# Fitting a helical minibinder to a HEPN nuclease

A helical protein surface that mixes hydrocarbon with charged and polar groups poses a chemical problem: a binder must cover the greasy parts without stranding polar atoms away from water. Here the surface belonged to a HEPN family nuclease from Pseudomonadota, possibly one domain of the protein, and the binder had 67 residues.

Target sequence: MQYASRNEALGFAARTRRNLECIDAAYEAGDAVHPTTQLVVSLLGLVVVPHERNLVKQLGVMSLASLQAGGWPQWTFELQICETLAQLFRHLRNAIAHGRFSFNSDSTDISDVVISVEDYRPGQDAPYWRATISAVDLKDFCLRFIDLVEQTLG

Starting binder: NPIRLVARAFIYMDGPDEDAERAERLLERAERILERRSDPPSRQLLEVVRYALRLVRRFLRRWRAAQ

Structure prediction before any mutation:
Amino acid sequence: MQYASRNEALGFAARTRRNLECIDAAYEAGDAVHPTTQLVVSLLGLVVVPHERNLVKQLGVMSLASLQAGGWPQWTFELQICETLAQLFRHLRNAIAHGRFSFNSDSTDISDVVISVEDYRPGQDAPYWRATISAVDLKDFCLRFIDLVEQTLG
Amino acid sequence: NPIRLVARAFIYMDGPDEDAERAERLLERAERILERRSDPPSRQLLEVVRYALRLVRRFLRRWRAAQ
């Protein structure tokens, strides 16, 4: 399925960057914001971008190991390991769709927060995939992915 | 929970062409819920939903015209 044009994907990436920046500014001003929840919303929005067919062949096949070598923050995987961005984003969509994400803290300081996500096979009580990432690293991951979209399409 | 509706819609968007109507319905439900909210996470998710709806609706117009 092809859902997005090049310009719409670039526009969405730019809006996501602005939202991440606005959350930081609102937090510093003492406004009532939910930085970790809004970070998850940003991630959810970004996982739709590779579904555009031209981007899946360029972005989804990229290995997580190559991104790590390029300085990207790392997810910690338990049980089954993810090798590519496409695999990671598939597990993230499933985990979020089934409400299988949690935070280790209610703190509004993202330096205190680790995000956990789990994916389950149908009918199973134990996950077959689990990942963790600090909220600080997730923010960096999102910003680097936005950069990658802009570099690929720009 | 509108976050879950949106994530489910995105699973349908990754699937076969006929699932786009299911994605649209889930996104429209999410839009209706989110339009009544003012908290920052909901306002942000509404931007995501409206972007995804534009994409799905454009696809559906082309797909229906080809039927």

The structures and outcomes were all computed, with no binding experiment behind them. At each step a script made several replacements in the best design so far, called the reference.

## Helix 3 and its neighbors

Step 1 made D17→G/E47→R/Y51→R. Binder D17 had grazed target M1, E47 had hydrogen-bonded to target N19, and Y51 had rested on target E8 and F12. The binder ended up with far worse predicted binding, and no reliable placement emerged. Two new arginines near target R15 may have been repelled.

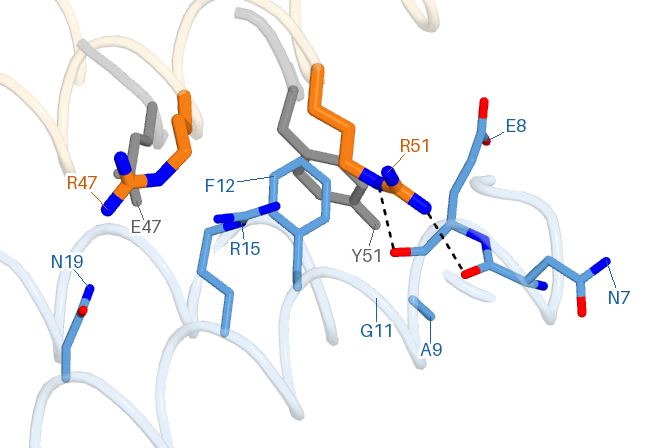
Y51→R and E47→R near target E8, F12, R15 and N19, with old side chains gray, new ones orange and target residues blue. Each close-up shows one of several predicted models, with close polar atoms joined by dashes; the discussion ignores those that don't recur across predictions.

Step 2 tried A7→V/Y51→L. Binder A7 had sat against target I96 and A97, and Y51 against target E8 and F12. The computed verdict was strongly unfavorable, and the complex could not be modelled convincingly. Valine may have crowded a tight spot, or leucine may have covered less than the ring.

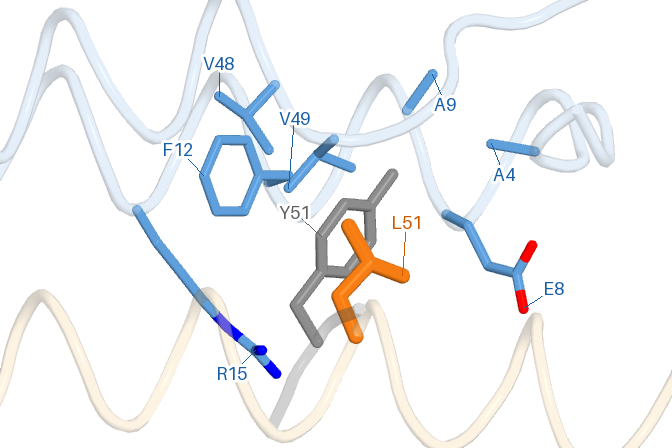
Y51→L beside target E8, F12 and V49.

Step 3 introduced I3→Q/E47→M/R54→E. Binder I3 had brushed target V41, L44 and I96, E47 had bonded to target N19, and R54 had skimmed target E8. Set against the reference, predicted binding was far inferior, with no dependable geometry. A polar amide beside hydrocarbon and an acid near target E8 were both plausible liabilities.

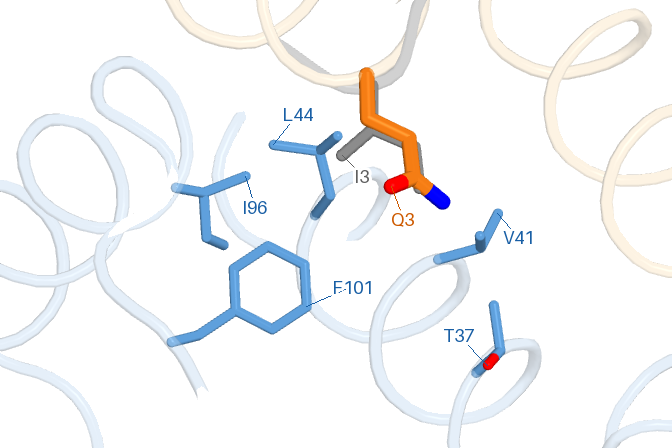
I3→Q near target V41, L44 and I96, with the variant laid onto the earlier pose.

Step 4 made R4→Q/Q44→E/L55→I. Binder R4 had lain along target A97, H98 and G99, hydrogen-bonding to the A97 backbone. Binder Q44 had touched target N19 and V41 and bonded to target Q38 and S42, while L55 had covered target Y3 and A4. The takeaway was that predicted binding improved, and this variant became the reference.

Binder Q4 kept target A97 and G99, I55 kept target A4, and E44 still bonded to target Q38 and S42. Binder A7 also gained target L44, and F10 gained target R93. A carboxylate is a strong hydrogen-bond acceptor and may have suited that polar patch, although no replacement was tested alone.

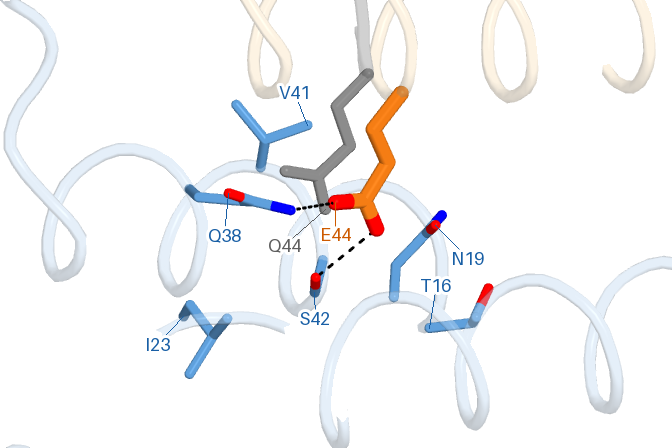
Q44→E among target N19, Q38, V41 and S42.

Step 5 tried A20→L/P40→Y/E47→W. Binder A20 had no lasting target contact, P40 had grazed target Q38, and E47 now paired with target R15 as well as N19. Predicted binding was severely impaired. Binder L20 and Y40 gained nothing, W47 merely leaned on target R15, and helix 1 lost packing. Trading a salt bridge and hydrogen bond for bulk probably contributed.

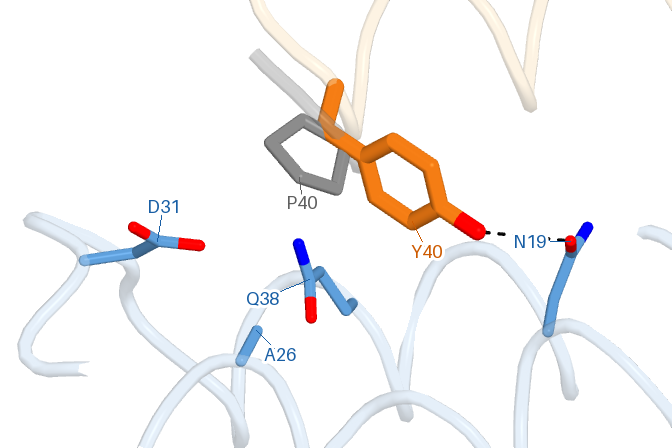
P40→Y near target D31 and Q38.

Step 6 introduced D17→E/Y51→H. Binder D17 had skimmed target M1, and Y51 had covered target E8, F12 and V49. Modelled binding ended up worse. Binder E17 made no persistent contact, and H51 kept target E8 and F12 but lost V49, suggesting that the smaller, more polar ring filled the site less well.

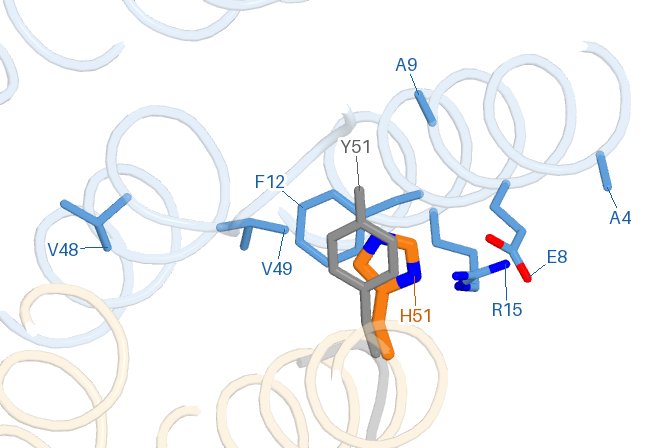
Y51→H against target E8, F12 and V49.

## The polar contacts of helices 1 and 3

Step 7 made D14→V/E44→D/E47→I. Binder D14 had formed a salt bridge with target R93, E44 had bonded to target Q38 and S42, and E47 had engaged target R15 and N19. The prediction was strongly unfavorable, and no credible arrangement was found. Removing two acids and shortening another likely disrupted several polar pairings at once.

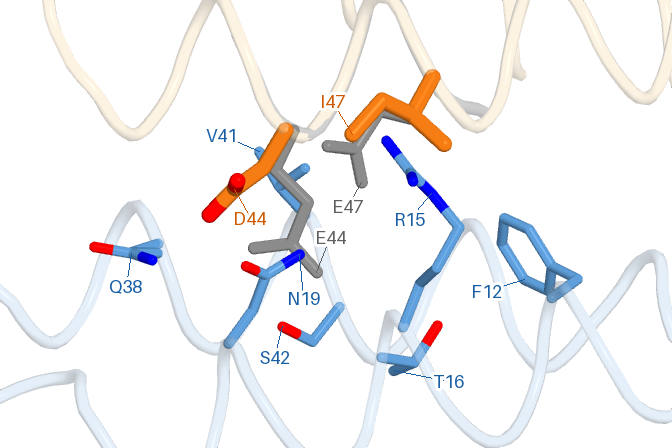
E44→D and E47→I near target R15, N19, Q38 and S42, with the variant laid onto the earlier pose.

Step 8 tried I11→Q/E44→L. Binder I11 had leaned on target R93, and E44 had bonded to target Q38 and S42. Compared with the reference, computed binding was far inferior. Binder Q11 found a hydrogen bond to target N94, while L44 touched target N19, Q38 and V41 without bonding. Leucine may have covered polar groups that it could not satisfy.

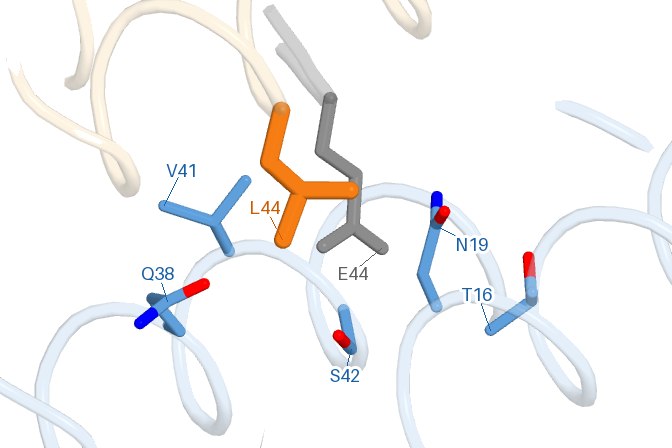
E44→L beside target N19, Q38, V41 and S42.

## The hydrophobic face and its borders

Step 9 introduced F10→V/A52→N/F59→L. Binder F10 had spanned target L44, V48 and R93, A52 had no regular partner, and F59 had touched target M1 and Q2. The upshot was that predicted binding deteriorated. Binder V10 reached only target V48, L59 kept only target Q2, and N52 grazed target V49 and P50. The smaller side chains probably left surface uncovered.

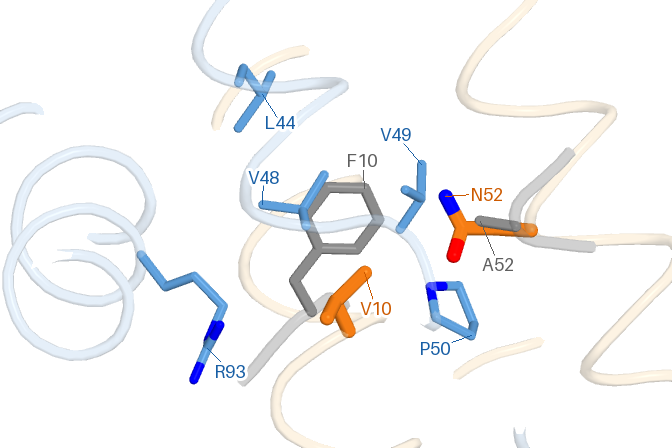
F10→V and A52→N near target L44, V48, V49 and R93.

Step 10 made F10→M/I11→V/P40→E. Binder F10 had contacted target L44, V48 and R93, I11 had met target R93, and P40 had brushed target Q38. Binding was predicted to be impaired. Binder M10 and V11 kept the same partners and E40 reached target V33, though A7 lost target L44 and F59 lost target M1. The contacts explained little, but flexible methionine may have fitted less snugly than a ring.

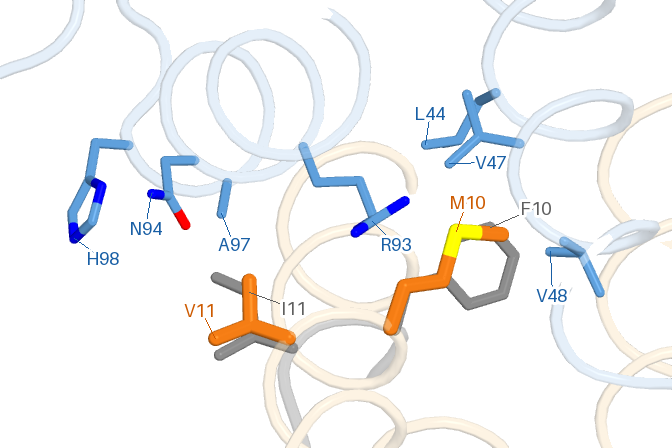
F10→M and I11→V near target L44, V48 and R93.

Step 11 tried P41→K/Y51→H. Binder P41 had rested on target Q38, and Y51 on target E8, F12 and V49. Predicted binding ended up far worse. Yet binder K41 touched target T37, Q38 and V41, and H51 kept its partners and bonded to the target E8 backbone. These contacts did not explain the loss. Proline may have helped shape the start of helix 3.

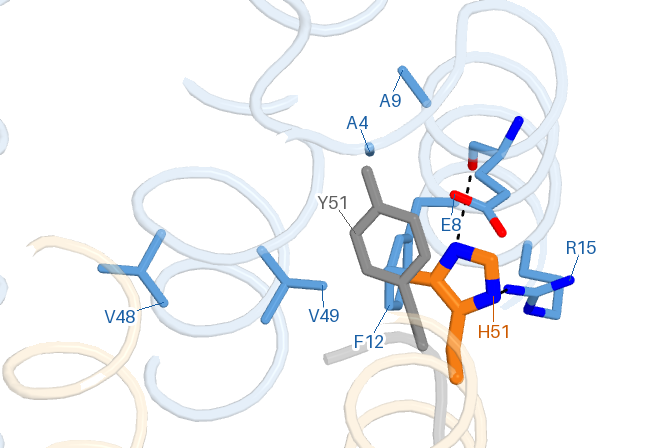
Y51→H beside target E8, F12 and V49.

Step 12 introduced V6→R/F10→Y/M13→Y. Binder V6 had touched target L44, F10 had covered target L44, V48 and R93, and M13 had no stable contact. The computed call was strongly unfavorable. The binder sat differently, with R6 and Y10 disengaged and Y13 just reaching target R93. A charge and a hydroxyl probably suited the hydrocarbon around target L44 poorly.

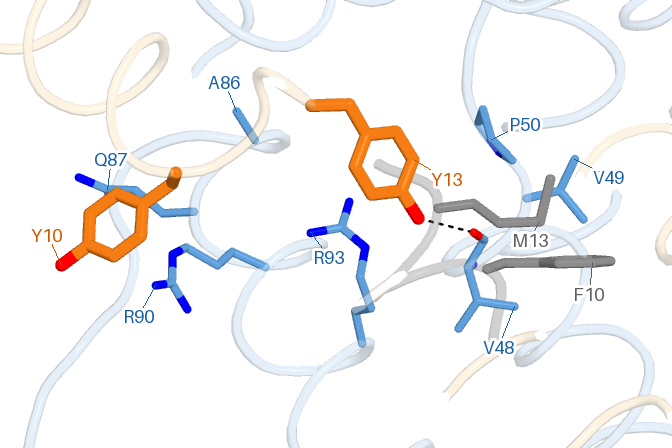
M13→Y and F10→Y near target V48, V49 and R93, with the old binder laid onto the new pose.

## The end of helix 3 and the periphery

Step 13 made I55→F/R62→P. Binder I55 had contacted target A4, and R62 had grazed target Q2. Against the reference, predicted binding was far inferior, and no trustworthy placement appeared. Proline lacks the backbone hydrogen a helix needs and may have distorted helix 3, or the new ring may have been too bulky.

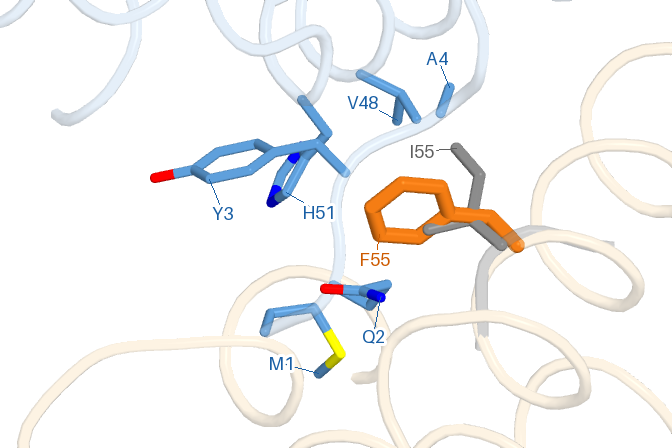
I55→F near target Y3, A4 and H51, with the variant laid onto the earlier pose.

Step 14 tried A20→D/A66→S. Neither binder alanine had touched the target consistently. The takeaway was that predicted binding improved, and this variant became the reference. The new residues made no lasting contact either, but binder M13 gained target V48 and H51, I55 moved from target A4 to E52, and F59 left target M1. Any benefit was presumably indirect, and the contacts did not reveal its cause.

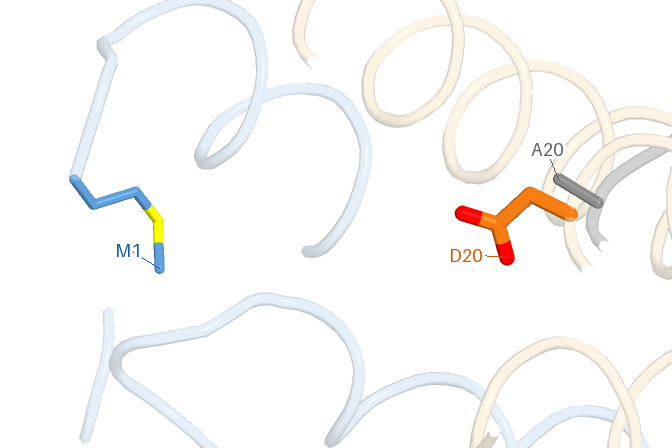
A20→D, shown with target M1.

Step 15 introduced F59→D/R62→E. Binder F59 now lay against target R53, with R62 close to that same positive charge. Modelled binding was impaired. Binder E62 formed a salt bridge with target R53, but D59 touched nothing steadily, and R58 lost its salt bridge to target E8. The new pairing apparently did not repay what was lost.

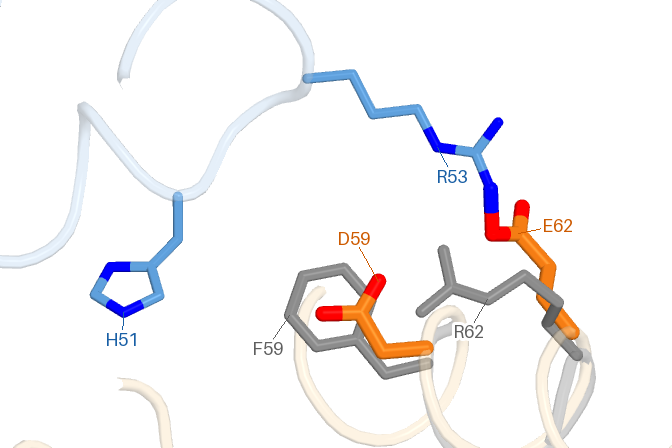
R62→E and F59→D near target H51 and R53.

Step 16 made F59→D/L60→I. Binder F59 had rested on target R53, while L60 had no regular target partner. Predicted binding ended up worse, and neither new residue engaged the target. Two losses sharing F59→D suggested that the ring served better than an acid, even beside an arginine.

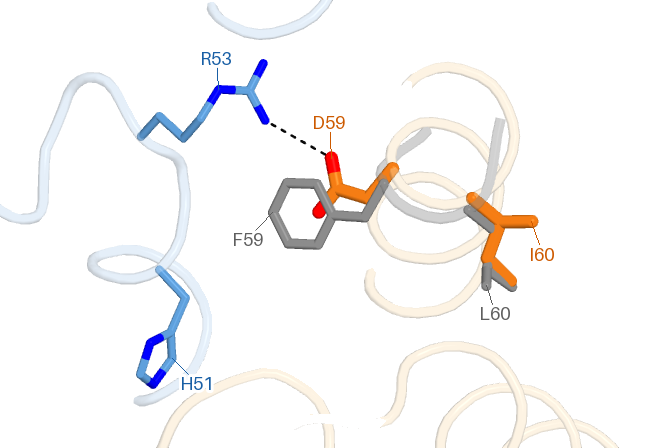
F59→D and L60→I near target H51 and R53.

## Along the binding helices

Step 17 tried E47→R/R54→I/F59→W. In this reference, binder E47 had only skimmed target F12, R15 and N19, R54 had sat near target R15, and F59 had touched target R53. The computed verdict was unfavorable. Binder R47 hydrogen-bonded to target T16 and the F12 backbone but approached the like charge of target R15. Binder I54 grazed target E8, W59 lost contact, and E44 lost its bond to target Q38. Repulsion and lost contacts may have outweighed the new bonds.

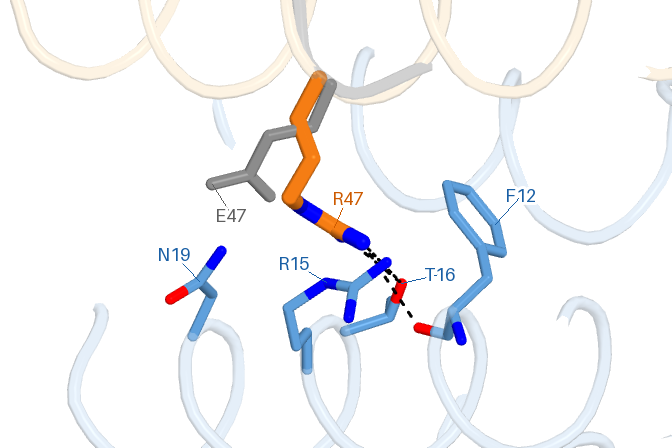
E47→R among target F12, R15, T16 and N19.

Step 18 introduced F10→Y/P41→R. Binder F10 had covered target L44, V48 and R93, and P41 had met target V33, T37 and Q38. Beside the reference, predicted binding was far inferior. The binder shifted, with Y10 on target L44, G45 and V49, and R41 forming a salt bridge with target D31. Either the added hydroxyl or the long arginine could have displaced it.

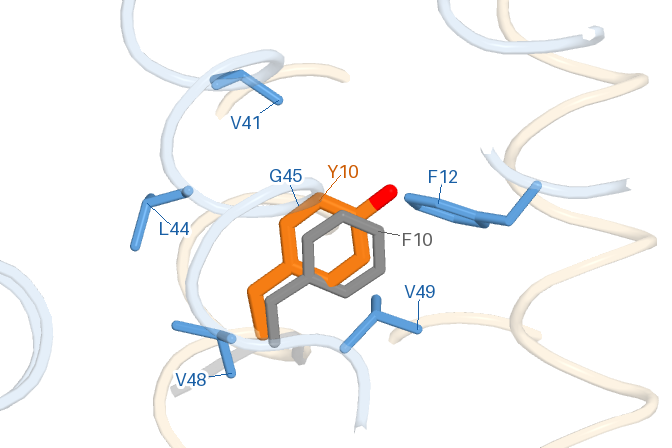
F10→Y near target L44, G45, V48 and V49, with the old binder laid onto the new pose.

## What the target asked of a binder

The best design came from step 14 and carried R4→Q/A20→D/Q44→E/L55→I/A66→S. Its interface was modelled with confidence, and its predicted binding was far better than that of the start.

Final binder: NPIQLVARAFIYMDGPDEDDERAERLLERAERILERRSDPPSRELLEVVRYALRIVRRFLRRWRASQ

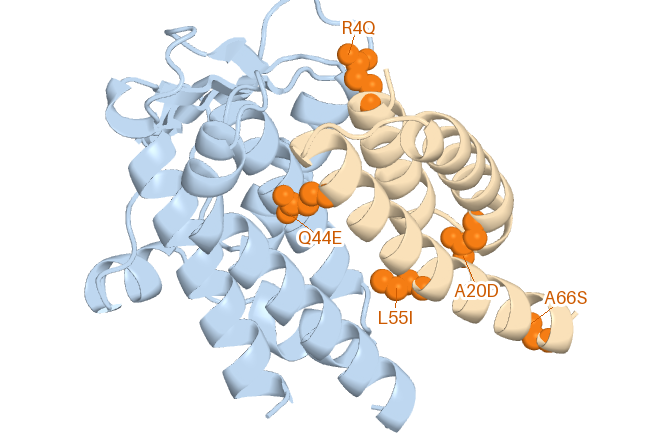
The final complex, with the target pale blue, the binder pale orange and side chains that differ from the start as orange spheres.

Since replacements always came in groups, each preference remained an inference. The predictions favored a nonpolar face over target V41, L44, V48 and I96, built from binder I3, V6, a small A7, F10, M13 and L45. They favored phenylalanine at binder position 10, tyrosine at 51 over target F12 and V49, phenylalanine at 59 against target R53, and proline at 41.

Around that face they favored acids: binder E44 accepting hydrogen bonds from target Q38 and S42, D14 pairing with target R93, and E47 near target R15. They disfavored swapping those acids for hydrocarbon, bringing positive charge toward target R15 or L44, altering the aromatic rings, and putting proline within helix 3. A new hydrogen bond or salt bridge was no guarantee of better predicted binding when the surrounding fit was disturbed.